User: The target is a Roadblock/LAMTOR2 domain-containing protein from Candidatus Marsarchaeota group 2.

Target sequence: MLSTEGVFPSATMYLMYRKVFKYAWIFNFKLSDLLKDIRGSLKSILDQHLKAVILIDRYGTQLASVSSIDLQRETLSKVSAVLYGSAERLGETLSRGSPRYIIIEYNNMVLCIVKTMSGKYVVVGVSDGYTQDIRSKLEGLSVKL

Starting minibinder: MSEIERLAAIIKRRYGPELAQEALDAYRAAVEALRRAGFSEEEVRQGARLFEDQLRETLERVQ

This is the structural model for those sequences.
Amino acid sequence: MLSTEGVFPSATMYLMYRKVFKYAWIFNFKLSDLLKDIRGSLKSILDQHLKAVILIDRYGTQLASVSSIDLQRETLSKVSAVLYGSAERLGETLSRGSPRYIIIEYNNMVLCIVKTMSGKYVVVGVSDGYTQDIRSKLEGLSVKL
Amino acid sequence: MSEIERLAAIIKRRYGPELAQEALDAYRAAVEALRRAGFSEEEVRQGARLFEDQLRETLERVQ
Repeated sequence: MLSTEGVFPSATMYLMYRKVFKYAWIFNFKLSDLLKDIRGSLKSILDQHLKAVILIDRYGTQLASVSSIDLQRETLSKVSAVLYGSAERLGETLSRGSPRYIIIEYNNMVLCIVKTMSGKYVVVGVSDGYTQDIRSKLEGLSVKL
Repeated sequence: MSEIERLAAIIKRRYGPELAQEALDAYRAAVEALRRAGFSEEEVRQGARLFEDQLRETLERVQ
């Protein structure tokens, strides 16, 4: 985070660095606070079955995630965005709009994908195969985003 | 004003317009503070680039 450009700068360049870093750090703290709040919301819906919750944008960029299991979160985020985008295209073709949710059941694992109320994000939930509450938990979170 | 606008667009897409505007406001405040301190336009451009680099690193780090 420190400036390493050149040797120790003149007093003039030092003043420049101080002013620039002041404003950059103020923004950093605001972003950190926002991410902390989002992660808290994701964590609050984890339980014995819902093992991971990931918030992504529509392009597959992970915005926040919490997980009690080991996952390839970056890959999962990108693939989930593609899946959701494909489901939207299918709904458009059928003249039915966006999907309300996607569930994929694997052996001993369930993936659930829900669009947020704002439409800007997608929430991905991973459970240990129990499906009863996963959609409702993700939908409860999604109305806040 | 291409790089700061690009970064702000990323922030807007990920975190919403309010935080993106705060990044733009912080950038403008930094540039104005440098000009008020008497830095040359070349030095102001260097300071703006430093801000952009810091912002970019922050966005990469929080992913």

Model: All structures and binding outcomes here are computed predictions, not measurements.

User: The binder's Ile11 rests on target Phe27, and its Gln46 on target Met16. If we introduce Ile11Arg/Gln46Ser, should we expect an improvement?

Model: No, expect a steep decline, so the starting design remains the baseline. No reliable bound structure emerges. Arginine may put a charge against the aromatic ring while serine falls short of the methionine, but their effects can't be separated.

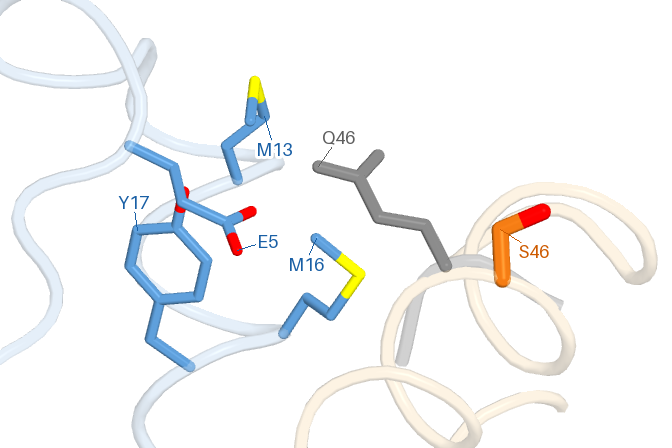
Gln46Ser overlaid on the baseline pose near target Met13, Met16 and Tyr17, with the old side chain gray, the new one orange and target residues blue. These views use one predicted model apiece and draw its polar contacts as dashes; the text follows the consensus of the predictions, so the two can differ.

User: Assume Ile11Val/Ala30Glu/Phe39Leu is introduced. Ile11 touches target Phe27, Ala30 faces target Tyr23, and the loop residue Phe39 covers target Thr12, Leu15 and Met16. Is binding predicted to drop?

Model: Yes, it's predicted to drop sharply, and the baseline stays. The mutant can't be placed with confidence. Two replacements remain hydrophobic, so a charged glutamate crowding Tyr23 is a plausible suspect.

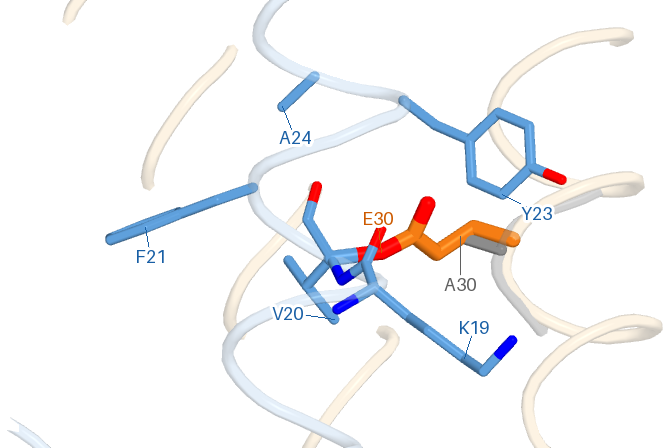
Ala30Glu beside target Val20, Tyr23 and Ala24.

User: Binder Glu22 forms a salt bridge with target Lys30, and Gln54 lies against target Phe21 and Ala24. What is the expected affinity change for Glu22Trp/Gln54Asn?

Model: A predicted increase, making this the new baseline. Trp22 lies against target Ile26 and Lys30, Asn54 keeps the Phe21 contact, and binder Leu50 gains target Val20. Added nonpolar contact may outweigh the lost salt bridge, though either replacement could be responsible.

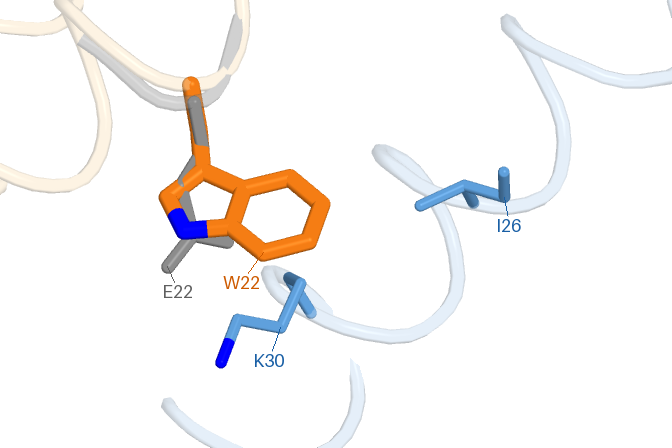
Glu22Trp with target Ile26 and Lys30.

User: Binder Arg13 touches target Tyr59, Ala30 meets target Tyr23, and Phe51 sits on target Val20, Tyr23 and Ala24. Should we expect Arg13Met/Ala30Lys/Phe51Trp to improve the binder?

Model: No, expect a large decline, and the baseline holds. There is no trustworthy pose to inspect, but enlarging two side chains that share Tyr23 could overfill the space around it.

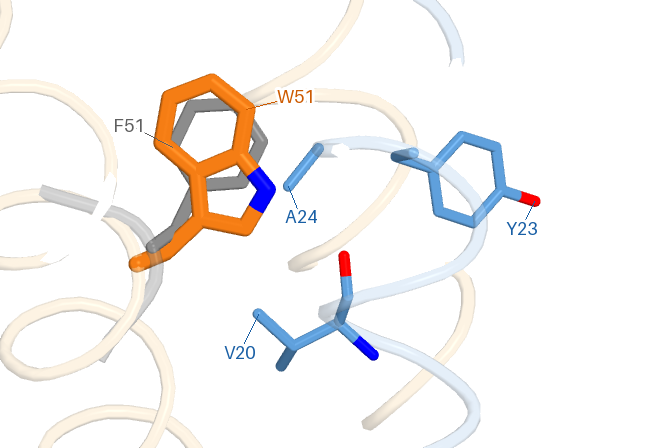
Phe51Trp overlaid on the baseline pose, with target Val20, Tyr23 and Ala24.

User: In the binder's second helix, Ala23 contacts target Phe27 and Ala30 contacts target Tyr23. With Ala23Gly/Ala30Arg, is binding predicted to drop?

Model: Yes, a severe drop is predicted, so neither is kept. The binding geometry becomes uncertain. Glycine removes a contacting methyl group and tends to destabilize helices, while arginine may be too long to fit beside Tyr23.

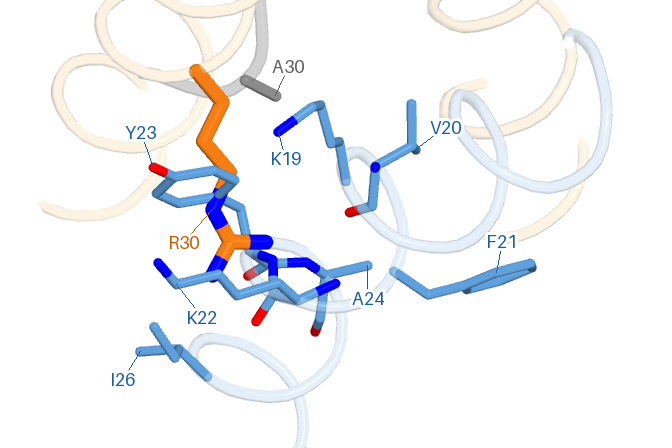
Ala30Arg superimposed on the baseline pose near target Lys19, Tyr23 and Ile26.

User: Binder Tyr15 leans on target Leu31 and Leu34, while Ala30 and Ala33 both touch target Tyr23. What affinity change is expected for Tyr15Asn/Ala30Phe/Ala33Glu?

Model: A large predicted decrease, leaving the baseline unchanged. No convincing complex forms in the prediction. Asparagine probably covers the leucines poorly. Acidic, basic and aromatic residues at binder position 30 have now all accompanied heavy losses, which suggests a size limit, although none appears alone.

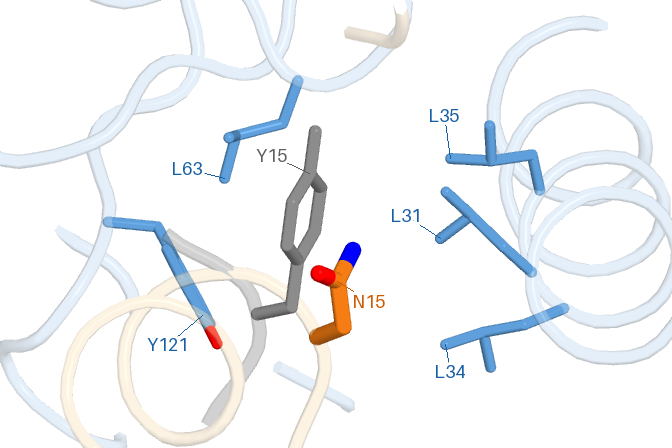
Tyr15Asn among target Leu31, Leu34, Leu35, Leu63 and Tyr121.

User: Binder Ala29 also borders target Tyr23, and Phe39 covers target Thr12, Leu15 and Met16. If we introduce Ala29Leu/Phe39Tyr, should the binder improve?

Model: No, expect no meaningful change, so the baseline stands. Leu29 still touches Tyr23, suggesting that this position has room to spare. Tyr39 contacts Thr12 and Met16 and hydrogen bonds to their backbone, but loses Leu15, perhaps an even trade.

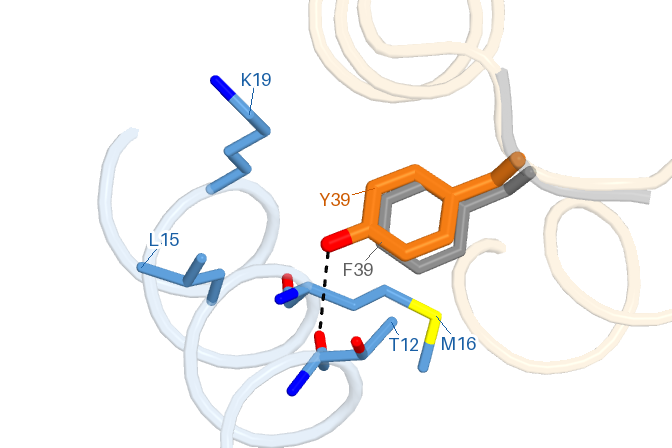
Phe39Tyr with target Thr12, Leu15, Met16 and Lys19.

User: Assume Leu19Ile/Leu34Ala/Phe39Asp. Binder Leu19 touches target Phe27 and Leu31, binder Leu34 sits among target Met16, Lys19 and Val20, and Phe39 covers the neighboring patch. Is binding predicted to fall?

Model: Yes, it's predicted to fall a long way, and the mutant is set aside. Its placement is unresolved. Alanine and aspartate would strip much of the hydrophobic cover from around Met16, which may account for the loss.

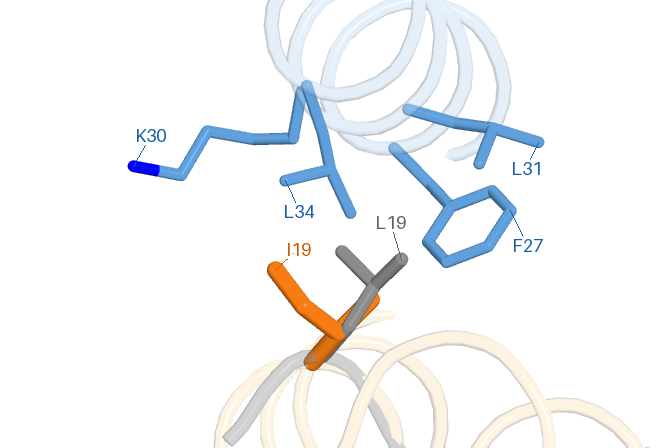
Leu19Ile overlaid on the baseline pose, with target Phe27, Lys30, Leu31 and Leu34.

User: What is the expected affinity change for Phe39Ser/Asn54Ser/Gln63Gly? Phe39 lies on target Thr12, Leu15 and Met16, Asn54 meets target Phe21, and the terminal Gln63 grazes target Thr61 and Gln62.

Model: A predicted decrease, so the baseline is retained. Ser39 finds no lasting partner, and Ser54 and Gly63 only brush the target. Binder Ala33 and Ala37 also lose target Tyr23 and Lys19, respectively, hinting that the Phe39 ring helps seat that end of the second helix.

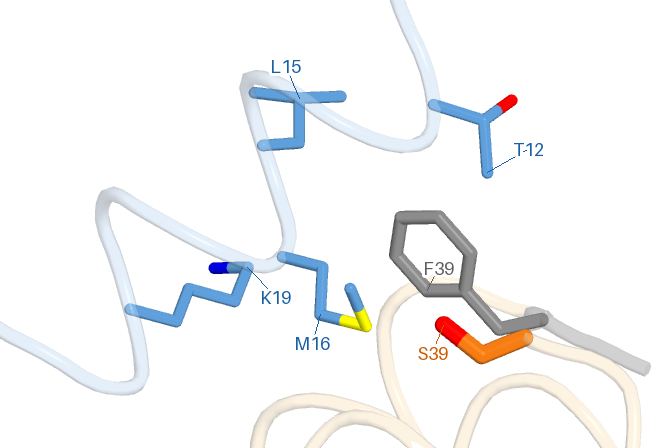
Phe39Ser near target Thr12, Leu15 and Met16.

User: Binder Trp22 contacts target Ile26 and Lys30, Ala33 touches target Tyr23, and Glu43 skims target Thr12 and Met16. Should we expect a gain from Trp22Val/Ala33Ser/Glu43Ala?

Model: Yes, improvement is expected, and all three enter the baseline. Val22 meets target Phe27 and Lys30, Ser33 stays on Tyr23, and Ala43 just reaches Met16. Binder Ala26 now touches Tyr23 too. The smaller valine may let the helix settle more snugly, though its contribution isn't isolated.

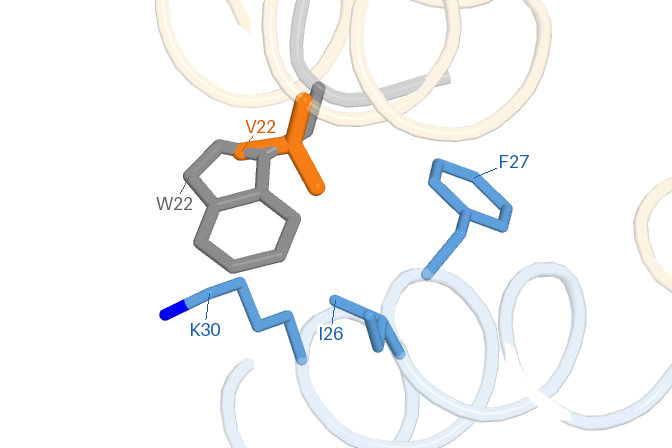
Trp22Val with target Ile26, Phe27 and Lys30.

User: Binder Tyr15 and Leu19 share the patch around target Leu31, while binder Leu34 and Phe39 share the one around target Met16. With Tyr15Val/Leu19Ile/Leu34Phe/Phe39His, is binding predicted to drop?

Model: Yes, it's predicted to drop heavily, and nothing carries forward. The mutant has no dependable docking position. Reshaping both hydrophobic patches at once probably spoils the fit, even with mostly nonpolar replacements.

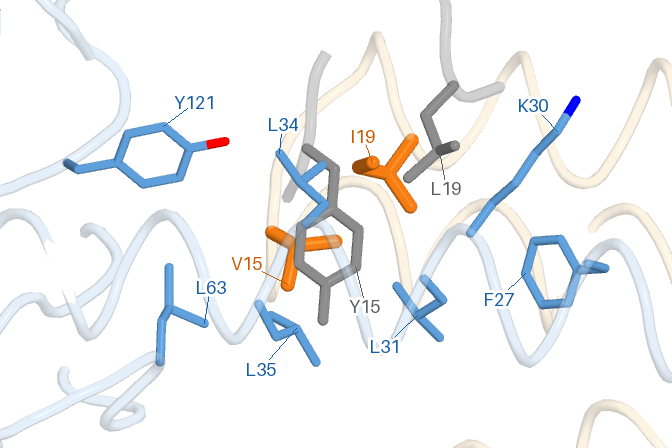
Leu19Ile and Tyr15Val near target Phe27, Leu31, Leu34 and Leu63.

User: Ile11 touches target Phe27, Arg14 makes a backbone hydrogen bond to target Tyr121, Leu50 contacts target Tyr17, Val20 and Phe21, and Asn54 touches that Phe21 and hydrogen bonds to target Asn28. What affinity change is expected for Ile11Thr/Arg14Tyr/Leu50Phe/Asn54Gln?

Model: A predicted decrease, so the baseline stays. Thr11 and Phe50 keep the same partners. Tyr14 keeps the backbone bond, hydrogen bonds to target Asp57 and reaches target Thr61 and Leu63. Gln54 trades the Asn28 bond for contact with target Ala24. Elsewhere, binder Tyr15, Thr58 and Leu59 gain contacts while Val22 and Ala37 lose some. These shifts don't clearly explain the decline.

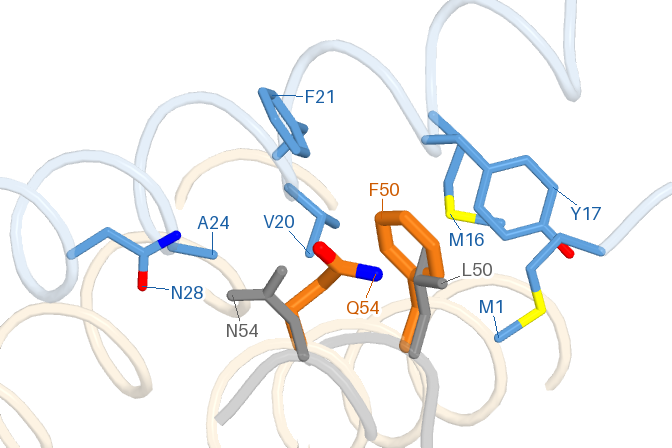
Leu50Phe and Asn54Gln with target Tyr17, Val20, Phe21, Ala24 and Asn28.

User: Binder Arg36 has no consistent target partner, Phe39 covers target Thr12, Leu15 and Met16, and Ala43 grazes that methionine. Should Arg36Lys/Phe39Met/Ala43Ser improve the binder?

Model: No, expect essentially the same binding, and the baseline is unchanged. Met39 covers the same residues, while Lys36 and Ser43 remain peripheral. A long, flexible hydrophobic side chain can apparently stand in for the ring.

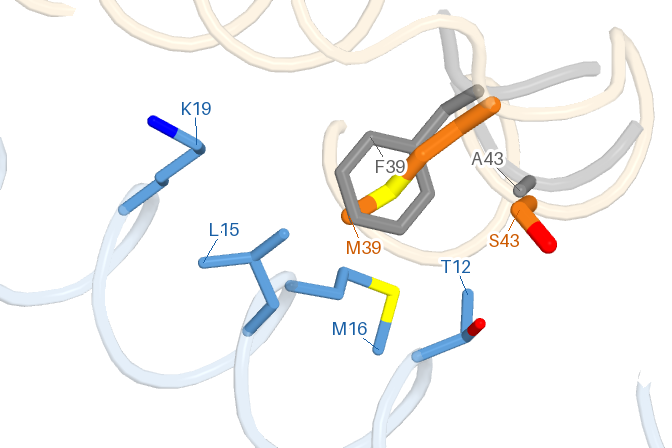
Phe39Met and Ala43Ser beside target Thr12, Leu15 and Met16.

User: Assume Leu19Arg/Phe39Ile/Ala43Leu/Gln46Leu. Leu19 contacts target Phe27, Lys30 and Leu31, and the other three border target Met16, Ala43 only lightly. Is binding predicted to drop?

Model: Yes, a large drop is predicted, so the baseline holds. No well-defined binding mode remains. Arginine would bring a positive charge into a largely nonpolar site beside Lys30, though the changes around Met16 may also hurt.

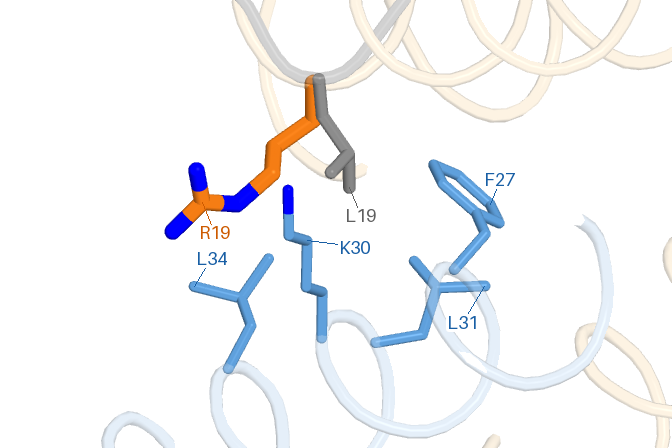
Leu19Arg with target Phe27, Lys30, Leu31 and Leu34.

User: Binder Ala37 touches target Lys19, Leu50 lies on target Tyr17, Val20 and Phe21, and Leu55 meets target Phe27. What is the expected affinity change for Ala37Phe/Leu50Ile/Leu55Glu?

Model: A large predicted decrease, and none is adopted. The complex is too uncertain to read contacts from. Burying glutamate against Phe27 is likely costly, and phenylalanine may not fit where alanine sits.

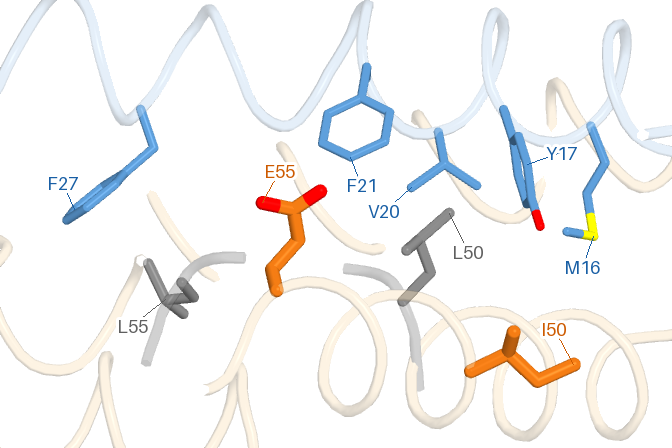
Leu50Ile and Leu55Glu overlaid on the baseline pose, with target Tyr17, Val20, Phe21 and Phe27.

User: Binder Gly16 brushes target Lys120, Ala26 touches target Tyr23, Thr58 hydrogen bonds to target Asn28, and Val62 rests on target Leu31 and Leu35. If we introduce Gly16Ser/Ala26Ser/Thr58Leu/Val62Ser, should we expect improvement?

Model: Yes, improvement is expected, and this becomes the baseline. Leu58 lies against target Phe27 and Asn28, Ser16 and Ser26 keep the earlier partners, and Ser62 only grazes target Gln62. Binder Gln63 gains target Leu35 and Leu63, and Tyr15 adds a backbone hydrogen bond to Lys120, although Leu19 loses target Lys30 and Leu31. Fuller burial of Phe27 and a repositioned tail may both help.

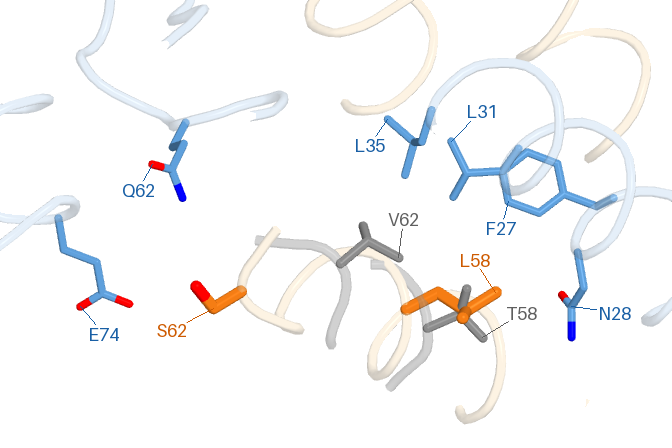
Thr58Leu and Val62Ser with target Phe27, Asn28, Leu31, Leu35 and Gln62.

User: Binder Ser16 lightly touches target Lys120, and Leu19 still meets target Phe27. With Ser16Gly/Leu19Lys, is binding predicted to drop?

Model: Yes, it's predicted to drop steeply, so the baseline stays. The mutant lacks a credible bound pose. Since earlier baselines tolerate Gly16, the likelier cause is the lysine's charge beside Phe27.

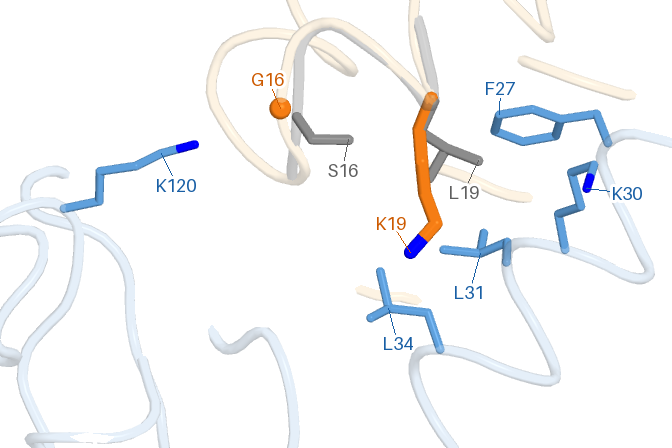
Leu19Lys and Ser16Gly superimposed on the baseline pose near target Phe27, Lys30 and Lys120.

User: Which design is best overall?

Model: The current baseline: MSEIERLAAIIKRRYSPELAQVALDSYRAAVESLRRAGFSEEAVRQGARLFEDNLRELLERSQ

Relative to the start, it carries Gly16Ser/Glu22Val/Ala26Ser/Ala33Ser/Glu43Ala/Gln54Asn/Thr58Leu/Val62Ser. It is predicted to bind far better, with a confidently modelled interface.

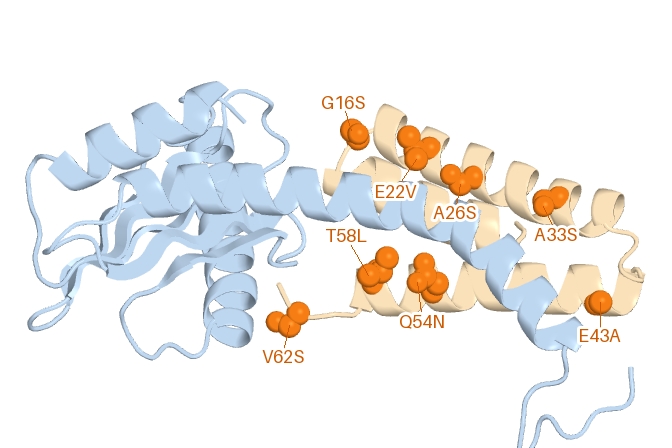
The final complex, with the target pale blue, the binder pale orange and side chains that differ from the start as orange spheres.

User: What does this target want from a binder?

Model: The predictions favor a nonpolar enclosure for target Phe27, built from binder Ile11, Leu19, Val22, Ala23, Leu55 and Leu58. Nearby, binder Tyr15 covers target Leu31, Leu34 and Leu63, and the short amide of Asn54 hydrogen bonds to target Asn28. Around target Tyr23, they favor binder Phe51 with small residues at positions 26, 33 and especially 30. The patch around target Met16 suits binder Leu34 and a sizable, mostly hydrophobic residue at 39, where phenylalanine, tyrosine and methionine appear comparable.

They disfavor charges at binder positions 11, 19 and 55, larger residues at 30, and shrinking Tyr15 or Phe39. Every mutant replacing Leu19 fares badly, even with isoleucine. Because all the mutants combine replacements, these preferences for individual positions remain inferences.